Editing a minibinder against a cytidylate kinase-like family protein

The starting design is a helical, 71-residue minibinder that lays its third and fourth helices against a cytidylate kinase-like family protein. All structures and binding effects here are computed, not measured.

Target sequence: MKARTTVTIARRMGSGGSYVGQGIARRLGLKYIDREVLHLCAESLGVDASALEQNRERVSSFWEKLFGGLTFGPPETTYAPPPLRNYTDKELFERQVEILRQIAAHEDCVIVGYGGAYVLPRHPRMVNFYFHAPLEFRVRRIMELYKINDRERARQLIASSDEMRQRYFKQMIGRDWACADNYHLCVDTSMLPLPELIDRLVHFIGRRLGAKQES

Starting design: MTFKEFKEKVKPVLRKVRKKYKGDKRIISLIDSFEAEKNDYQALHFFVKFMLLLIAKDDELTDQVFDILSQ

Computed backbone of the complex, before any changes:
Amino acid sequence: MKARTTVTIARRMGSGGSYVGQGIARRLGLKYIDREVLHLCAESLGVDASALEQNRERVSSFWEKLFGGLTFGPPETTYAPPPLRNYTDKELFERQVEILRQIAAHEDCVIVGYGGAYVLPRHPRMVNFYFHAPLEFRVRRIMELYKINDRERARQLIASSDEMRQRYFKQMIGRDWACADNYHLCVDTSMLPLPELIDRLVHFIGRRLGAKQES
Amino acid sequence: MTFKEFKEKVKPVLRKVRKKYKGDKRIISLIDSFEAEKNDYQALHFFVKFMLLLIAKDDELTDQVFDILSQ
């Protein structure tokens, strides 16, 4: 079986995580998988379980092509996390995990919006990142990206998003989303211009995974 | 490709689906919702539901959509 490359990115809202994740995917030829797209796909599986089971391989091919083929607007404009009462929807989480496993088994991919290794079994070609940045940096990015003039409104959006991600992760995986021990590298994304940061992370990934083939 | 570019490129295939399955209210309603929806993620949601129905019913038209997604 071909060994697949998996890059995972967890991030605080406004840290540029999806922008960086898309850049890594483009530079390394990996399929980009966004958390919000994954959520929508998992919700859709409740339509007709019997017909979907009979067509499992074509459904798996659909996920691979959808996630590999489409991009959406600015990364920080992904729609709101699941409502708080969805925190207990274990069936939805299990569908998300199954979709991710199907994609990662056949594609080299970048997964944004999960804590990395806890969705997939750890393997040698996995690199798990956590992206953060000072609150003021993230507030400025969110205000610009979403054209929000009210600074307090932007702070509330960031706080609500990060809190829901942490709560959702804790309930479904049982760990703290922001704990450094969950990841291979934690990065303050305000330290470099994001294009230069992408260059550095692509290099890091290449060194981590790119032992030259020894025949 | 962007989702907006995809919405444009998939129109000919959706026209074929509408013609072949004009009596299937579920499929037609999902195509209508997909084409009318301005919010990209909500439109994607309708599209995914539509594709899951199409996969169960029509391999050839499904493959035509897959070909577009692979561009």

On the binder's third helix, Phe47, Val48, Met51 and Ile55 gather around target Phe62, with binder Leu52 nestled nearby. The fourth helix adds Phe66 and Leu69 to this cluster, while its Asp59 and Asp63 form salt bridges with target Arg58. The binder's N-terminus rests along a target loop. Each step edits the parent, the best design so far, and only a predicted improvement replaces it.

Does the p.Leu52Phe/p.Leu69Ala variant still hold onto the target as well as before?

Result: No, it is predicted to hold on far less well. Binder Leu52 sat among target Leu45, Val59 and Trp63, and binder Leu69 touched target Phe62, Lys65 and Leu70. The variant cannot be placed reliably. Crowding at one site, a gap at the other, or both could be responsible.

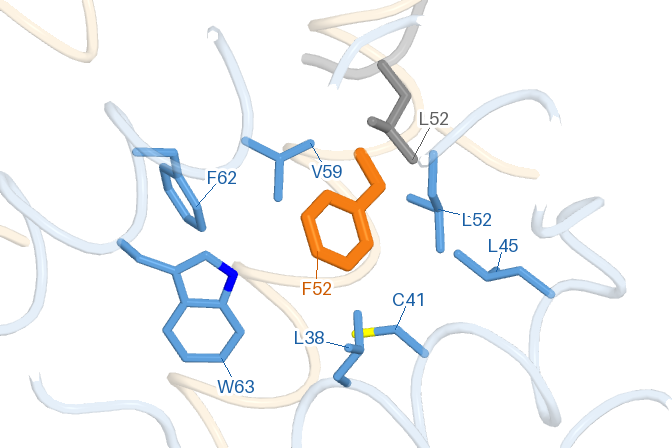
The p.Leu52Phe edit, with the old side chain gray, the new one orange, and target residues including Leu45, Val59 and Trp63 blue. Here and below, any dashes link polar atoms that lie close in one sampled model; the text goes by what most predictions agree on, which may be fewer bonds.

Which word fits the binding of p.Tyr41Trp/p.Asp63Tyr: stronger or weaker?

Result: Weaker, by prediction. Tryptophan keeps the target neighbours of binder Tyr41 and adds target Asp34. Binder position 63, however, loses its salt bridge to target Arg58, and binder Asp59 loses a hydrogen bond there. That loosening may be the cost, though neither edit is isolated.

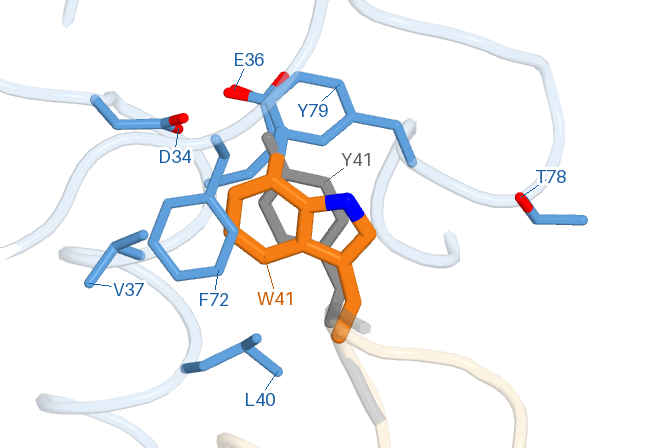
The p.Tyr41Trp edit beside target Asp34, Val37, Leu40 and Phe72.

In which direction does p.Tyr41Phe push binding?

Result: Nowhere; predicted binding stays about level. The ring loses target Tyr79 but still lies against target Glu36, Val37, Leu40 and Phe72, suggesting that the hydroxyl is dispensable in this parent.

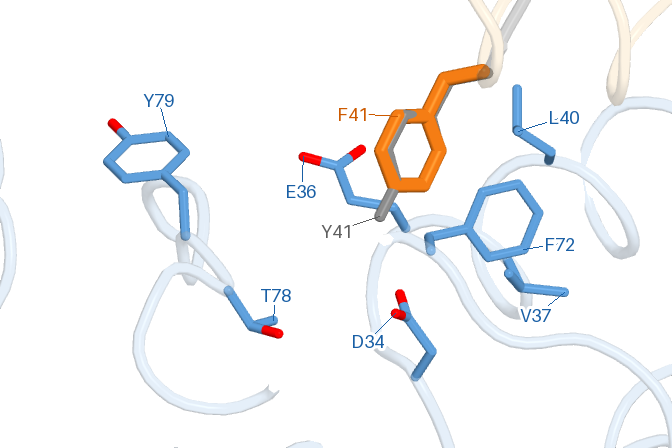
The p.Tyr41Phe edit with target Glu36, Val37, Leu40 and Tyr79.

Is p.Phe6Lys/p.Asp59Ala a stronger or weaker binder than the parent?

Result: Neither; it is modelled about on par. Binder position 6 trades packing against target Leu70 for a hydrogen bond to the backbone of target Gly69. Binder Ala59 gives up the salt bridge to target Arg58, and binder Met1 loses its backbone pairing with the loop. These contacts may be minor, or the changes may offset each other.

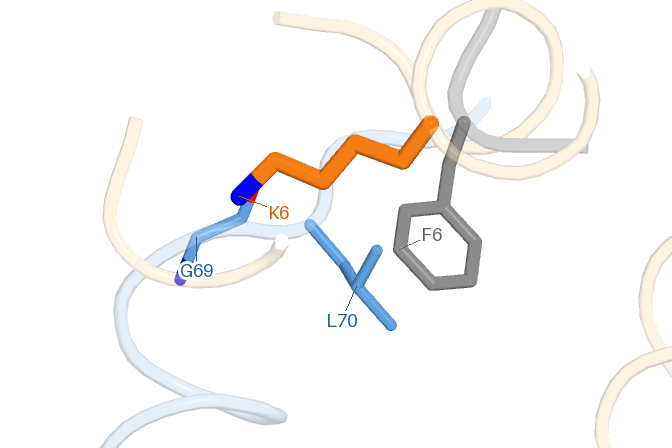
The p.Phe6Lys edit near target Gly69 and Leu70.

Can you tell whether p.Gln64Glu improves or worsens binding?

Result: Neither; the prediction looks neutral. Neither side chain makes lasting contact with the target, so the added charge presumably has no partner.

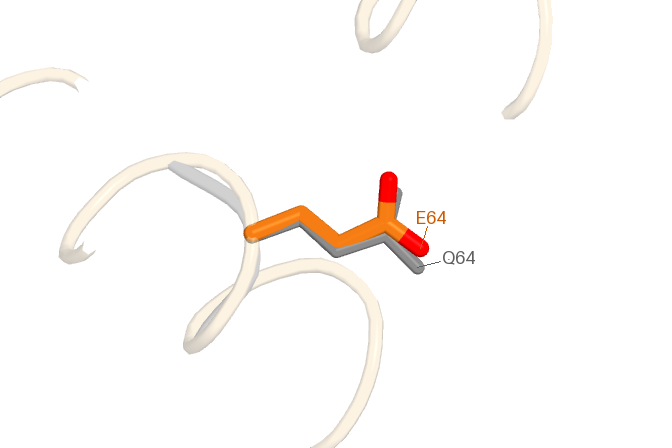
The p.Gln64Glu edit, with the old binder overlaid on the new pose and no target residue near enough to draw.

Does the p.Met51Arg variant hold on as well as the parent?

Result: No, its predicted hold is far weaker. Binder Met51 leaned on the ring of target Phe62, and with arginine no dependable bound arrangement emerges. A likely reason is the cost of burying a charge in a nonpolar cluster.

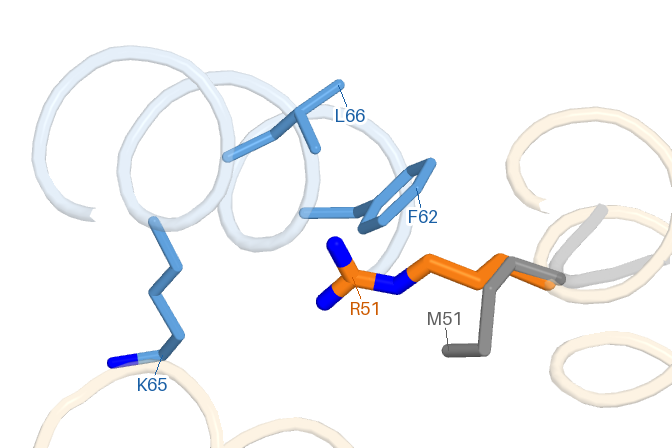
The p.Met51Arg edit overlaid on the parent's pose, with target Phe62, Lys65 and Leu66.

Stronger or weaker: which describes the binding of p.Lys49Arg/p.Asp59Asn?

Result: Neither; computed binding is about equal. Binder Arg49 settles against target Ser44, which lysine only grazed. Binder Asn59 loses the salt bridge but hydrogen-bonds to target Arg58, perhaps an adequate substitute.

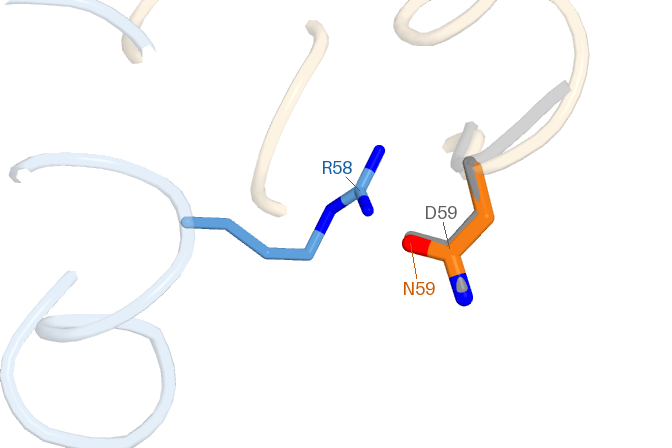
The p.Asp59Asn edit beside target Arg58.

Which way does p.Met51Trp/p.Ile55Phe push binding?

Result: Downward, in the prediction. Binder Trp51 still meets target Phe62, but binder positions 55 and 48 both lose touch with it. Despite new contacts elsewhere, the larger rings together seem to disturb the fit around that residue.

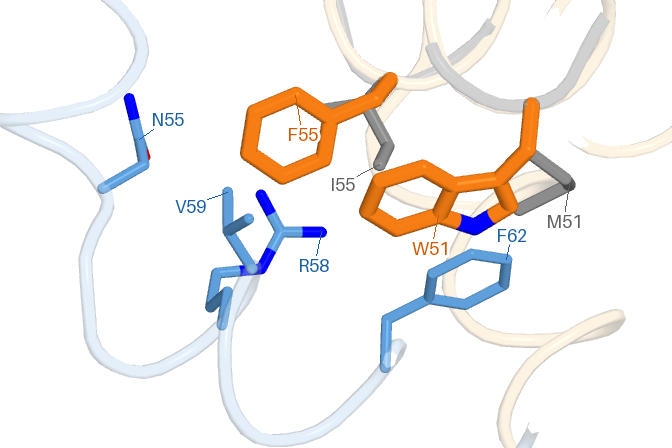
The p.Met51Trp/p.Ile55Phe edits with target Asn55, Arg58, Val59 and Phe62, the old binder overlaid on the new pose.

Does p.Phe47Pro/p.Phe66Tyr make a stronger or weaker binder than the parent?

Result: A much weaker one, as modelled. Both phenylalanines touched target Phe62, and the variant's placement is too uncertain to read contacts from. Proline removes a ring and tends to break helices, making it the likelier culprit, but the tyrosine cannot be cleared.

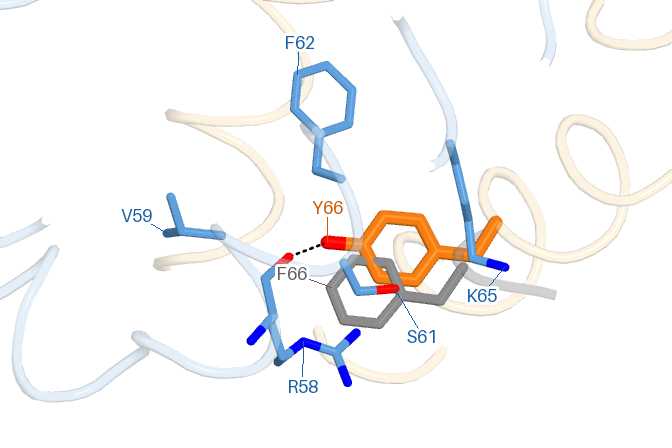
The p.Phe66Tyr edit with target Ser61, Phe62 and Lys65.

Does p.Asp59Glu/p.Thr62Glu improve or worsen binding?

Result: It improves predicted binding, and both edits carry forward. Binder Glu59 keeps the salt bridge to target Arg58, and binder Glu62 adds another where threonine hardly reached. Long acidic side chains plausibly suit this arginine, though the two edits' shares cannot be separated. Binder Leu53 also gains contact with target Val47.

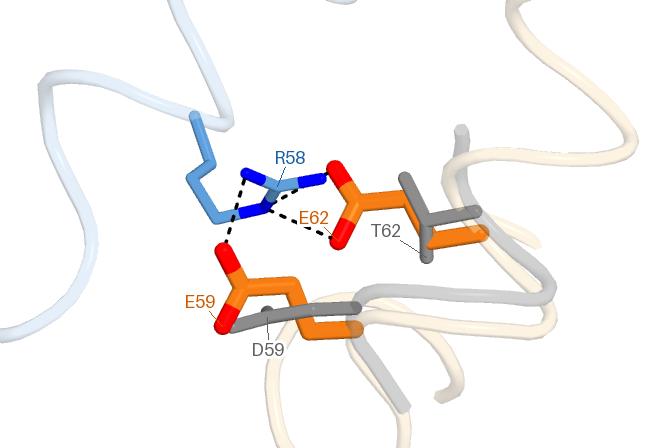
The p.Asp59Glu/p.Thr62Glu edits with target Arg58.

Does the p.His45Leu/p.Leu69Phe variant hold onto the target as well as this new parent?

Result: No, it is expected to hold on far less well. Binder position 45 still touches target Leu40, but binder Phe69 leaves target Phe62 and Lys65, lying against target Gly69 and Leu70. The ring may fit the cluster poorly, although losing the histidine could also matter.

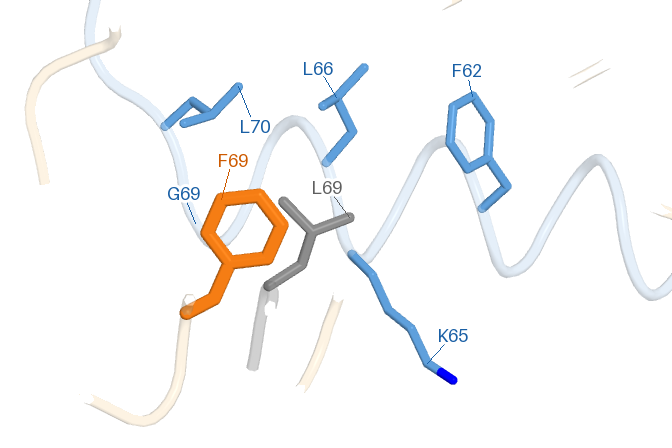
The p.Leu69Phe edit with target Phe62, Lys65, Gly69 and Leu70.

Which word would you pick for binding after p.Glu59Leu: stronger or weaker?

Result: Weaker, by a large predicted margin. Leucine cannot form the glutamate's salt bridge to target Arg58, and no trustworthy complex is obtained. Yet alanine and asparagine were tolerated here in earlier paired edits, so lost charge alone is an incomplete explanation. A bulky, greasy group may be particularly unwelcome at this polar site.

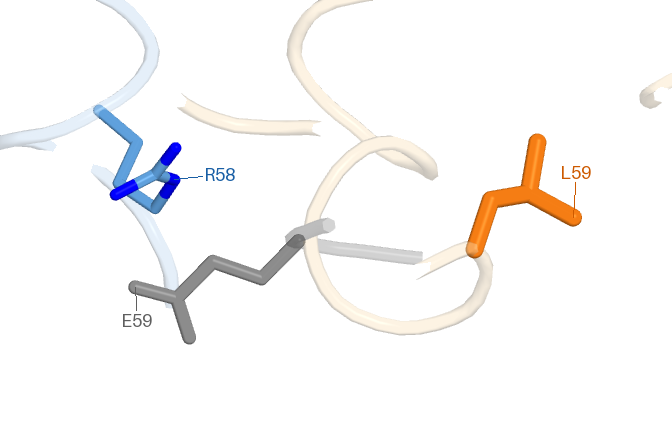
The p.Glu59Leu edit overlaid on the parent's pose, beside target Arg58.

In which direction does p.Arg26His move binding?

Result: Downward, as computed. Binder Arg26 only brushed target Val47, and histidine makes no persistent contact. Some packing shifts elsewhere, but the contacts do not clearly explain the drop.

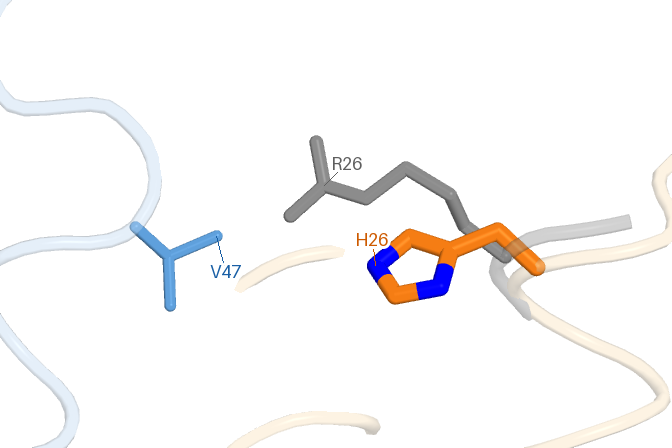
The p.Arg26His edit with target Val47.

Is p.Val48Ile a stronger or weaker binder than the parent?

Result: Stronger, by prediction, and it becomes the parent. Isoleucine keeps valine's contacts with target Cys41, Phe62 and Trp63 and also reaches target Leu40 and Leu66. Its extra carbon probably fills spare nonpolar space. Hydrogen bonds also appear from binder His45 to target Ser44 and from binder Ser70 to target Lys65.

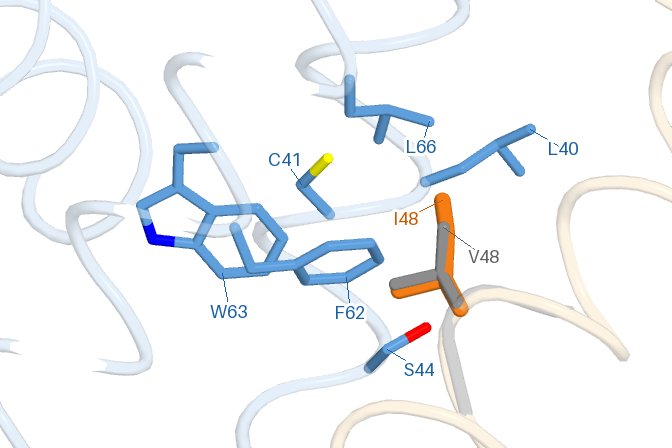
The p.Val48Ile edit among target Leu40, Cys41, Phe62, Trp63 and Leu66.

Can you say whether p.Glu59Asp improves or worsens binding?

Result: Neither; it is predicted to be about neutral, so the parent keeps Glu59. The shorter acid still forms a salt bridge with target Arg58, suggesting that either length serves.

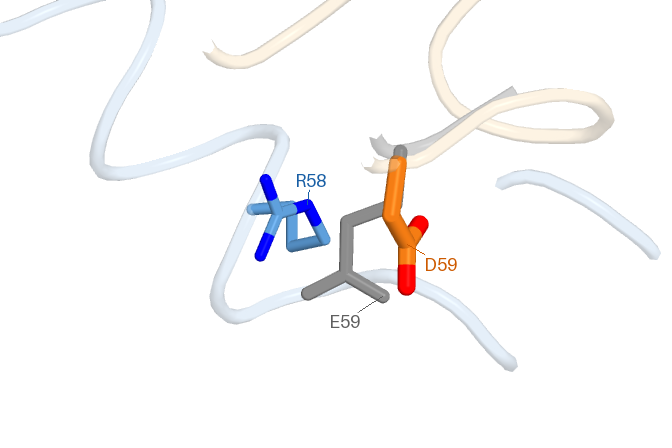
The p.Glu59Asp edit next to target Arg58.

Does the p.Leu53Lys/p.Phe66Trp variant still hold on as well as before?

Result: No, its modelled hold is much poorer. Binder Lys53 loses leucine's contact with target Val47, while binder Trp66 exchanges target Ser61 for target Leu66. Binder Phe47 and Ile48 also part from target Phe62 and Trp63, respectively. The central packing appears disturbed, and either edit could contribute.

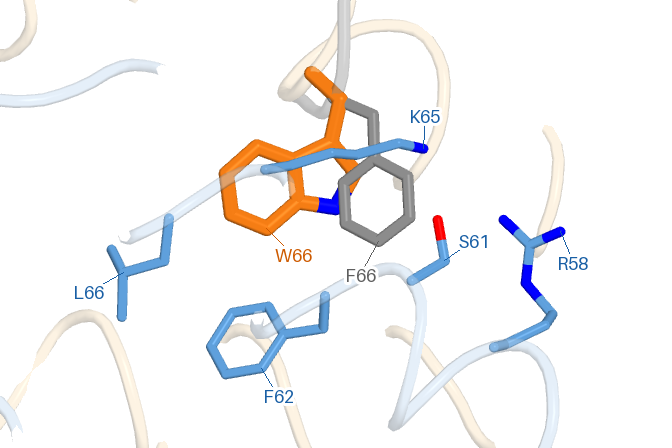
The p.Phe66Trp edit with target Ser61, Phe62, Lys65 and Leu66.

The best design overall carries p.Val48Ile/p.Asp59Glu/p.Thr62Glu. It is predicted to bind far better than the starting design, with a confidently modelled interface.

Final design: MTFKEFKEKVKPVLRKVRKKYKGDKRIISLIDSFEAEKNDYQALHFFIKFMLLLIAKDEELEDQVFDILSQ

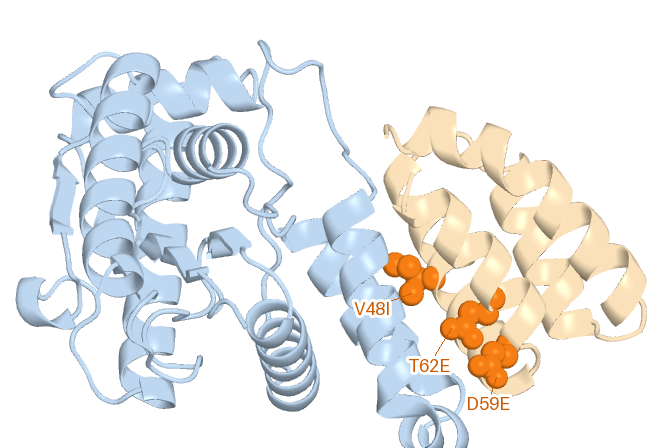
The whole final complex, with the target pale blue, the binder pale orange and the side chains changed by p.Val48Ile/p.Asp59Glu/p.Thr62Glu as orange spheres.

Against this target, the predictions favor closely fitted nonpolar side chains around target Phe62 and Trp63: binder Phe47, Ile48, Met51, Leu52, Ile55, Phe66 and Leu69, with binder Leu53 against target Val47. They also favor acids at binder positions 59 and 62 facing target Arg58, with either aspartate or glutamate at 59. At binder position 41, tyrosine and phenylalanine serve about equally.

The predictions disfavor arginine at binder position 51, leucine at 59 and histidine at 26. Paired edits also caution against proline in the third helix, lysine at 53, alanine at 69 and larger aromatic rings in the cluster. The growth they favor there is modest, from valine to isoleucine at position 48.